Client: A methionine near the end of a target helix meets two of my nanobody's binding loops. What does the site around it want?

The target is the phage tail assembly chaperone of Ligilactobacillus acidipiscis: MKIKVEQFKKTPFEVKASNKNVTAAYELQLNFAKVSQKMEQEDIDPMDIMQLNLDTTNHVIQFVCDILKLNDKQKDILEDMETQETTELATRISMRLMGMSEAEIASANEDKNGEEESPKK

The starting nanobody is: EVQLAESGGGLVEPGGSLRLSCAASGRVENIVVIGWGRQAPGKQRELVATITRGGILRYVDSVKGRFTISRDNAKNTVYLQMNSLKPEDTAVYYCNARFSVQPNIYGMSWGQGTQVTVSS

Structure prediction before any mutation:
């Protein structure tokens, strides 16, 4: 599949939906869900939260590096990106690997980005 | 970010009751757990009672049966009803929230605190 990330280069990345890459995509999403569940645990403290945030950030960066096979210059660009930007990129890549199209991902983002649907019914 | 404002502390006799209130503001839809902690003189701060977004209640053993946490979602306010107060309950009581800052990134806030004094 082709994934365009203009921050890194003008041409799309060639990404194979290999067992390795698809497994990494599910593992990323599963880890996001596990952290969300831990936030409801009774005894979590500020150091635990900081550690989970650090682990999540490192996992996101490593996932992007591994999937796109970034060179050293592209890794430097990634390290300088804003955290939200990097997480959105990782999410888009993981959704593509799990079988969503760019159109489906764009449609899902419009629904989340605060169309009028935010009212409480 | 979530801001928390406590009220309802005061001086009460042993066996008395108080009701604490915590008004949450800001991105309150991002709260995953909210509740109360306390810090007695010379002791570490401890969580006392919490309520999850899904409505699961938890209490530390020393307050079970005496304290009740509740939530008014329309007012974004959490209450701690404290009954049968003991001198050992004397502390600064803090509202506490755990919340999402960005997708998959979390934070925690404590309020300024309200003093509860049980005279003996």
């Amino acid at each position: 599949m082709k994934i365009k990330v203009e921050q890194f280069k003008k041409t799309p990345f060639e990404v194979k939906a290999s067992n390795k890459n698809v497994t990494a995509a599910y593992e990323l999403q599963l880890n996001f869900a596990k952290v969300s569940q831990k936030m409801e645990q009774e005894d979590i403290d500020p150091m635990d939260i900081m550690q989970l945030n650090l682990d999540t950030t490192n996992h996101v960066i490593q996932f992007v590096c591994d999937i796109l096979k970034l060179n050293d210059k592209q890794k430097d660009i990634l390290e300088d990106m804003e955290t939200q930007e990097t997480t959105e990129l990782a999410t888009r890549i993981s959704m593509r690997l799990m079988g969503m199209s760019e159109a489906e991902i764009a449609s899902a983002n419009e629904d989340k980005n605060g169309e009028e649907e935010s009212p409480k019914k | 970010e979530v801001q928390l404002a406590e009220s309802g502390g005061g001086l009460v006799e042993p066996g008395g009751s108080l009701r604490l209130s915590c008004a949450a503001s800001g991105r309150v839809e991002n709260i995953v757990v909210i509740g109360w902690g306390r810090q007695a003189p010379g002791k570490q701060r401890e969580l006392v009672a919490t309520i999850t977004r899904g409505g699961i209640l938890r209490y530390v053993d020393s307050v079970k049966g005496r304290f009740t946490i509740s939530r008014d979602n329309a007012k974004n306010t959490v209450y701690l009803q404290m009954n049968s107060l003991k001198p050992e309950d004397t502390a600064v009581y803090y509202c506490n929230a755990r919340f999402s800052v960005q997708p998959n990134i979390y934070g925690m806030s404590w309020g300024q605190g309200t003093q509860v004094t049980v005279s003996s």

Consultant: That is target M39, numbering each chain sequentially, without an antibody scheme. Every structure and change in binding here is a prediction, not a measurement. The binder meets M39 with V32 from the CDR1 loop and with R98 and Y106 from CDR3. Mutations are always in the binder, and each variant is compared with the template, the best design so far.

Client: Take R to N at position 98 and M to Y at 108. R98 hydrogen-bonds to the target's M39 backbone and touches I44 and I49; M108 lies against target D45, P46 and I49. Is binding up, down or flat?

Consultant: Far down, in the prediction, with no reliable placement on the target. Asparagine may be too short or tyrosine too bulky; their effects can't be separated.

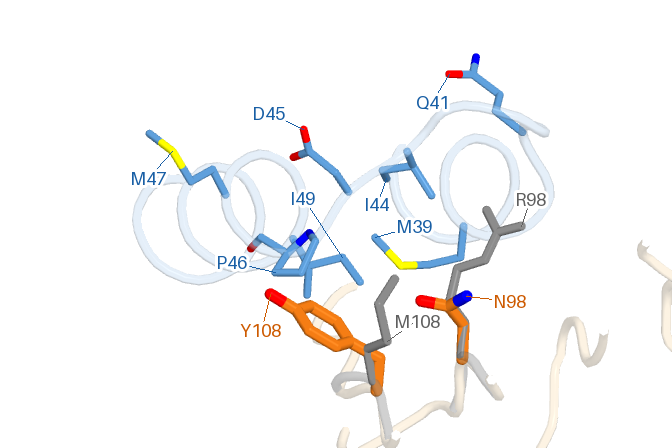
R to N at position 98 and M to Y at 108, overlaid on the template's pose, with old side chains gray, new ones orange, and target residues including M39, I44 and I49 blue. Only one of the repeated predictions is pictured each time, with dashes for its possible hydrogen bonds; only those that persist from model to model count as bonds in the text.

Client: How does V to A at position 33, with T to I at 52 and R to N at 58 in CDR2, compare? V33 rests on target E40, which T52 grazes, and R58 brushes target E42.

Consultant: It is predicted to bind more weakly. I52 settles against E40, but A33 and N58 hold no lasting contact, and V32 leaves target M39. Reduced CDR1 packing may outweigh the gain.

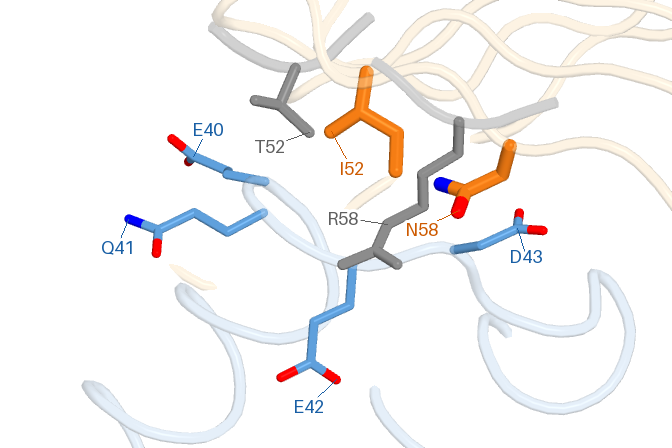
T to I at position 52 and R to N at 58, near target E40 and E42.

Client: Consider T to S at position 52, N to R at 104 and Y to N at 106. On the target, T52 grazes E40, N104 touches F32, and Y106 covers V35, S36 and M39 while its backbone bonds to N53. Does the modelled complex tighten or loosen?

Consultant: It loosens greatly, leaving no convincing arrangement. Stripping an aromatic ring from the helix is a plausible cause, though the other mutations may contribute.

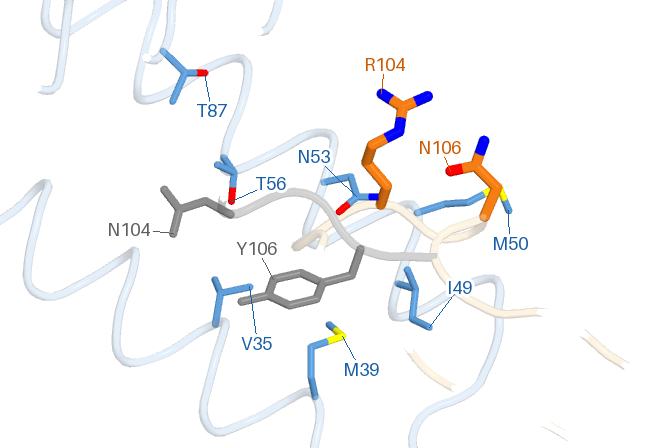
N to R at position 104 and Y to N at 106, overlaid on the template's pose near target V35, M39 and N53.

Client: Does V to I at position 32 with M to E at 108 compromise recognition? V32 touches target M39, and M108 target D45, P46 and I49.

Consultant: No, predicted recognition improves, and both mutations enter the template. I32 keeps M39, and E108 keeps only I49. Binder R98 adds packing on M39 and a bond to target I44's backbone, while the backbone of framework L47 bonds to target D43. The pair may seat that target loop better.

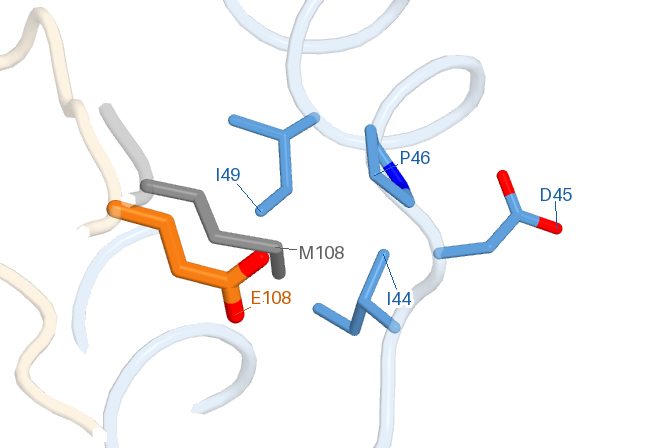
M to E at position 108, beside target D45, P46 and I49.

Client: What's the likely effect of R to Q at position 98 with Y to W at 106? R98 now bonds to the target backbone at M39, E42 and I44; Y106 still covers V35, S36 and M39.

Consultant: Likely a large loss in binding, with no dependable pose. Glutamine lacks arginine's reach and charge, and tryptophan may crowd the helix.

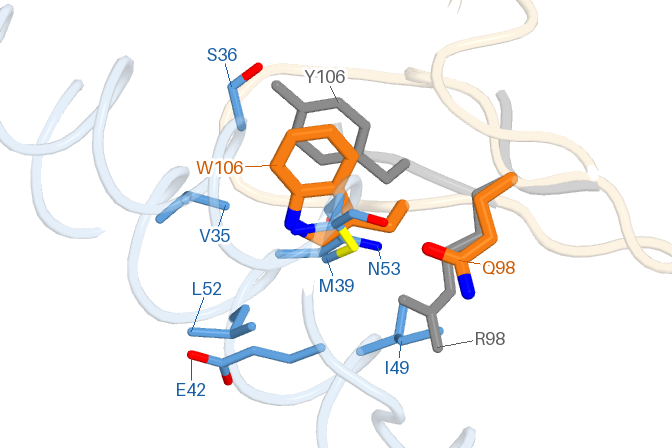
R to Q at position 98 and Y to W at 106, overlaid on the template's pose near target V35, M39 and E42.

Client: Take I to N at position 32, R to L at 58 and E to I at 108, which currently touch target M39, Q41 and I49 respectively. True or false: the binder weakens.

Consultant: True, it is predicted to become much weaker, and its placement is uncertain. Polar asparagine may suit methionine poorly, but that mutation isn't isolated.

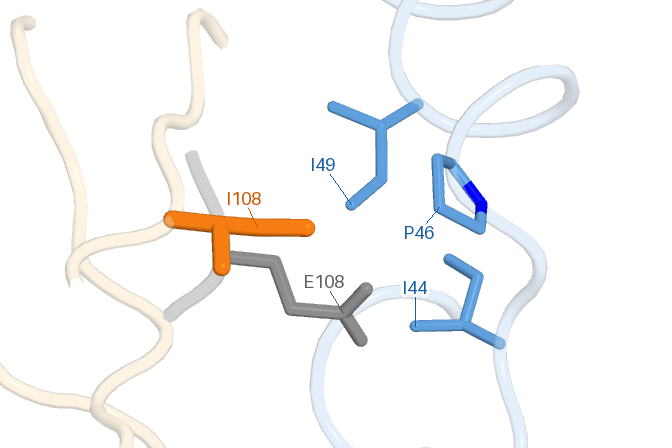
E to I at position 108, near target I44, P46 and I49.

Client: Up, down or flat for I to A at position 32 with E to M at 108? The old residues touch target M39 and I49.

Consultant: Sharply down, by prediction. M108 regains target D45 and P46, but A32 loses M39, the binder shifts, and the bonds to target D43 and I44 disappear. Alanine is probably too small to brace against the methionine.

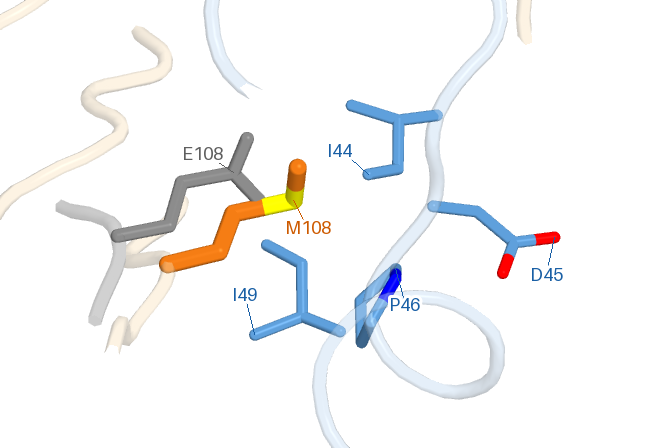
E to M at position 108, beside target D45, P46 and I49.

Client: How does T to Y at position 52 alone compare with the template? T52 now rests on target E40.

Consultant: It is expected to bind more weakly. Y52 touches target Q41 and E42 and bonds to D43, and binder R53 gains a salt bridge to E40. But L47 loses its bond to D43, R98 its bond to I44, and R58 its contact with Q41. The displaced contacts apparently matter more than the new ones.

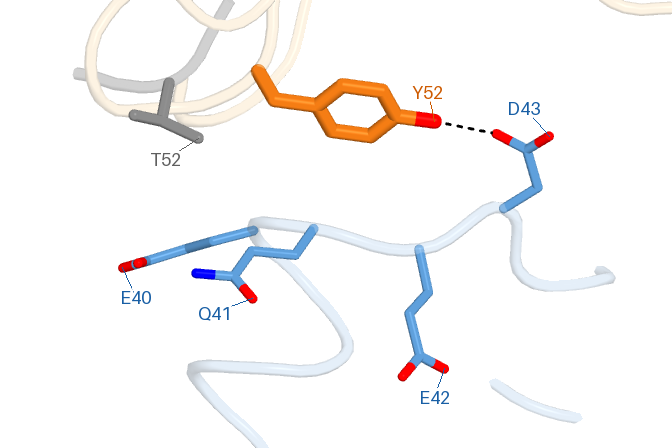
T to Y at position 52, beside target E40 through D43.

Client: Does I to W at position 105, which lies against target N53 and T56, tighten or loosen the modelled complex?

Consultant: It loosens it greatly. W105 keeps only N53, and distant contacts with target E40, Q41 and D43 are lost. The large ring may lever the binder out of position.

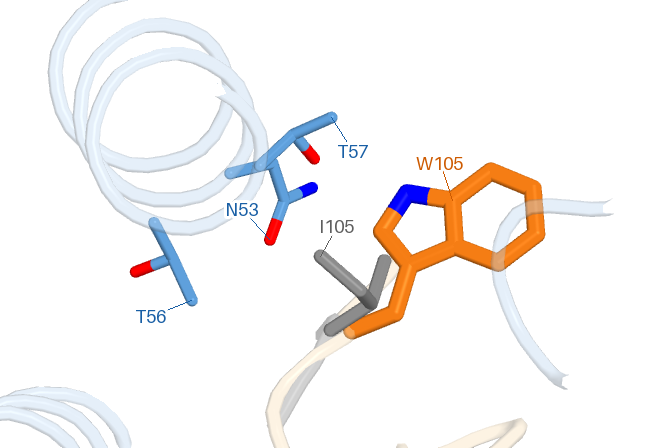
I to W at position 105, near target N53, T56 and T57.

Client: Does R to Y at position 58 with R to G at 98 compromise recognition? R58 touches target Q41, and R98 holds the backbone at M39, E42 and I44.

Consultant: Yes, predicted recognition suffers badly, and no clear pose emerges. Glycine has no side chain to make those bonds, which could explain it, though Y58 may contribute.

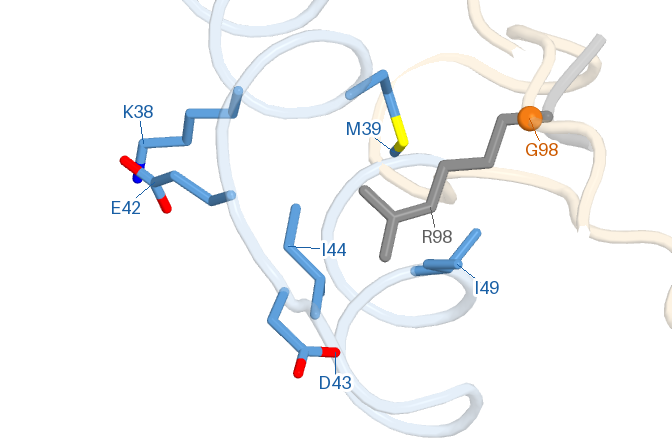
R to G at position 98, overlaid on the template's pose near target M39, E42 and I44.

Client: What's the likely effect of T to Y at position 52, R to K at 58 and R to Q at 98? These touch target E40, Q41 and the stretch from M39 to I44, respectively.

Consultant: Likely a heavy loss, without a trustworthy placement. Y52 is unfavorable alone, and glutamine probably can't replace arginine's bonds.

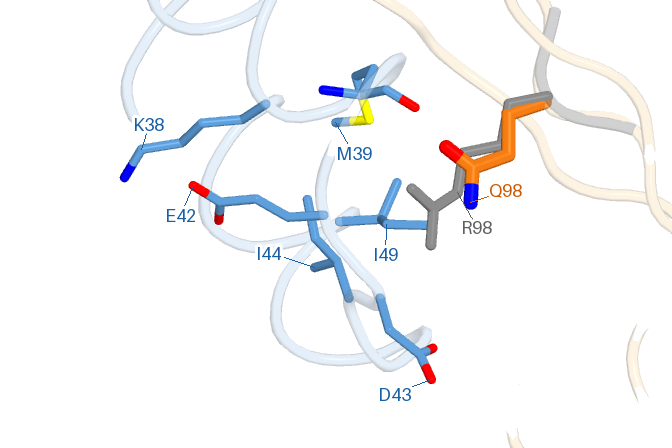
R to Q at position 98, overlaid on the template's pose near target M39, E42 and I44.

Client: Take I to T at position 32, Y to T at 106 and E to H at 108. I32 and Y106 share target M39, and E108 meets I49. True or false: binding weakens.

Consultant: True, computed binding falls steeply, and the pose is unresolved. Two small threonines may leave M39 poorly covered; histidine's share is unknown.

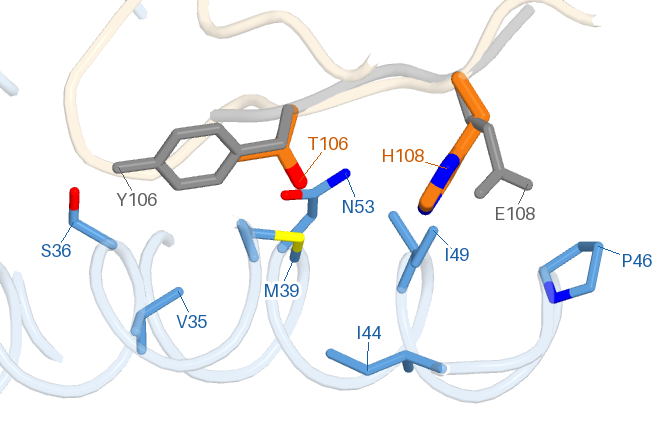
Y to T at position 106 and E to H at 108, overlaid on the template's pose near target V35, M39 and I49.

Client: Up, down or flat for I to R at position 32 with V to P at 33? They sit against target M39 and E40.

Consultant: Far down in the model, with no settled arrangement. Arginine brings charge to a hydrophobic contact, and proline may distort CDR1.

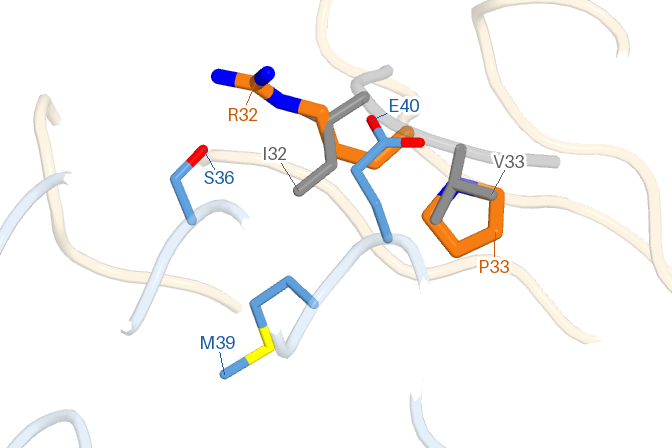
I to R at position 32 and V to P at 33, near target S36, M39 and E40.

Client: How does I to M at position 32, R to F at 58 and I to V at 105 compare? On the target, I32 touches M39, R58 Q41, and I105 both N53 and T56.

Consultant: It is predicted to bind far more weakly, with no reliable pose. Two of the mutations are chemically mild, and the contacts don't reveal the cause.

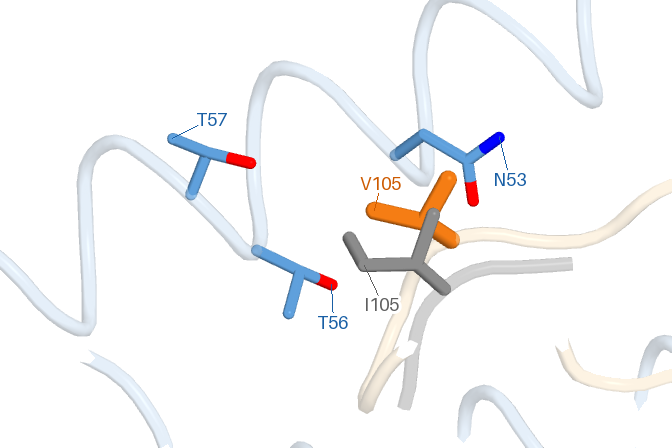
I to V at position 105, overlaid on the template's pose near target N53, T56 and T57.

Client: Does N to G at position 104, which touches target F32, tighten or loosen the modelled complex?

Consultant: It tightens it, and G104 joins the template. Its backbone bonds to target T56, and binder P103 now meets target F32 and T87, although bonds to D43 and Q84's backbone are lost. Glycine's flexibility probably lets CDR3 settle closer.

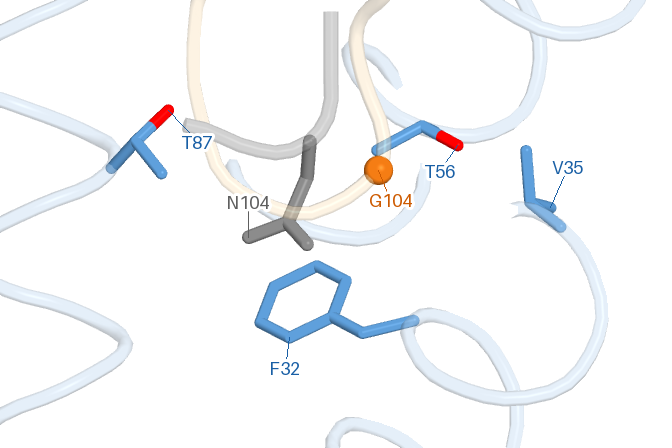
N to G at position 104, near target F32, T56 and T87.

Client: Do R to S at position 53, V to I at 101 and P to L at 103 compromise recognition? Only P103 has steady contacts, with target F32 and T87.

Consultant: No, predicted recognition improves, and all three carry forward. L103 keeps both contacts, S53 and I101 make no lasting ones, and L47's bond to target D43 returns. Leucine may fit the aromatic F32 better, but no mutation earns sole credit.

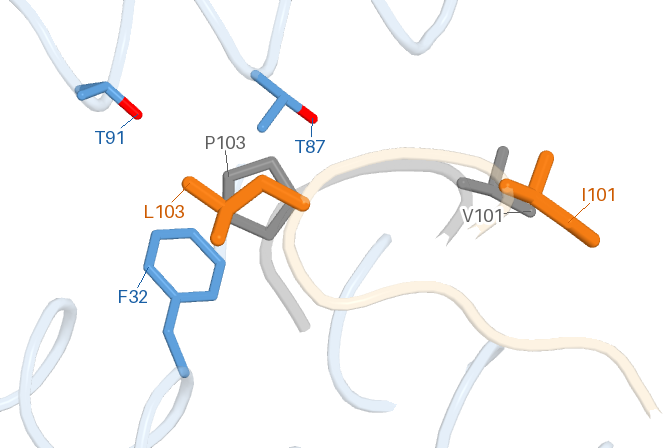
V to I at position 101 and P to L at 103, with target F32, T87 and T91.

Client: What's the likely effect of R to S at position 98 alone? R98 bonds to the target backbone at M39, E42 and I44.

Consultant: Likely a large loss, with no credible pose. This isolates position 98: serine presumably can't span backbone carbonyls as arginine's long side chain does.

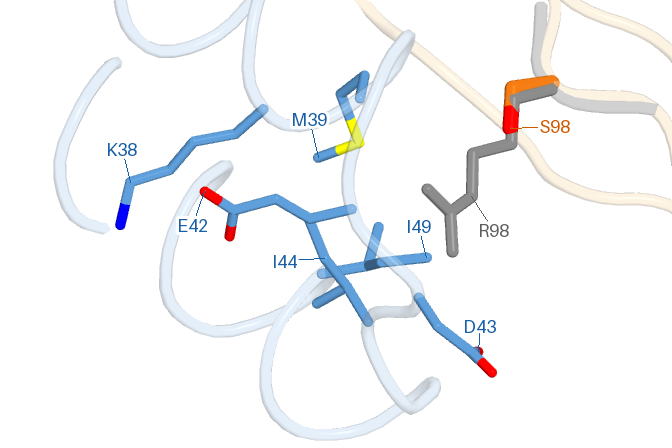
R to S at position 98, overlaid on the template's pose near target M39, E42 and I44.

Client: Take R to D at position 98, G to I at 104 and Y to I at 106. On the target, R98 holds that same backbone, G104 bonds to T56, and Y106 covers V35, S36 and M39. True or false: binding weakens.

Consultant: True, it is predicted to be far weaker, with no clear placement. Aspartate may repel the acidic loop, while the isoleucines sacrifice flexibility and aromatic packing.

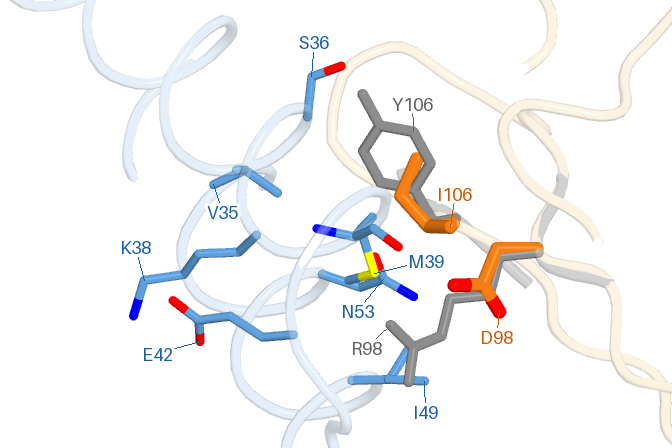
R to D at position 98 and Y to I at 106, overlaid on the template's pose near target V35, M39 and E42.

Client: Which design comes out best?

Consultant: The one carrying I32, S53, I101, L103, G104 and E108, with a confidently modelled interface and far better predicted binding than the start: EVQLAESGGGLVEPGGSLRLSCAASGRVENIIVIGWGRQAPGKQRELVATITSGGILRYVDSVKGRFTISRDNAKNTVYLQMNSLKPEDTAVYYCNARFSIQLGIYGESWGQGTQVTVSS

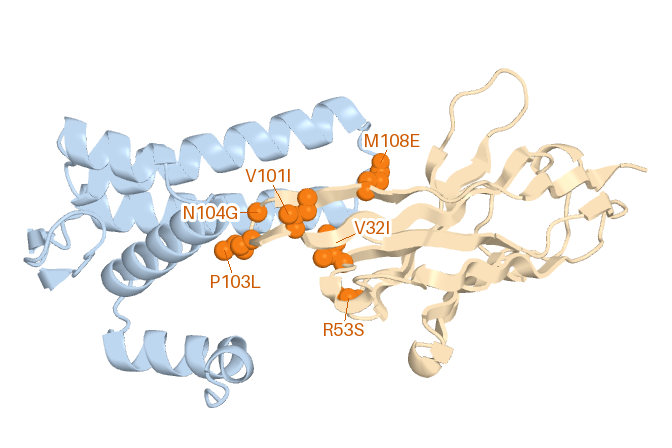
The final complex, target pale blue and binder pale orange, with side chains that differ from the start as orange spheres.

Client: So what does this target want from a binder?

Consultant: The predictions favor arginine at 98, bonding to the target backbone where helix gives way to loop. Around target M39, they favor isoleucine at 32 and tyrosine at 106, with glutamate at 108 against I49, though these positions change only alongside others. They also favor glycine at 104 and isoleucine at 105 against target T56, and possibly leucine at 103 against F32. They argue against replacing R98, placing small or polar side chains beside M39, or adding large rings at 52 or 105, where bulk appears to cost contacts elsewhere.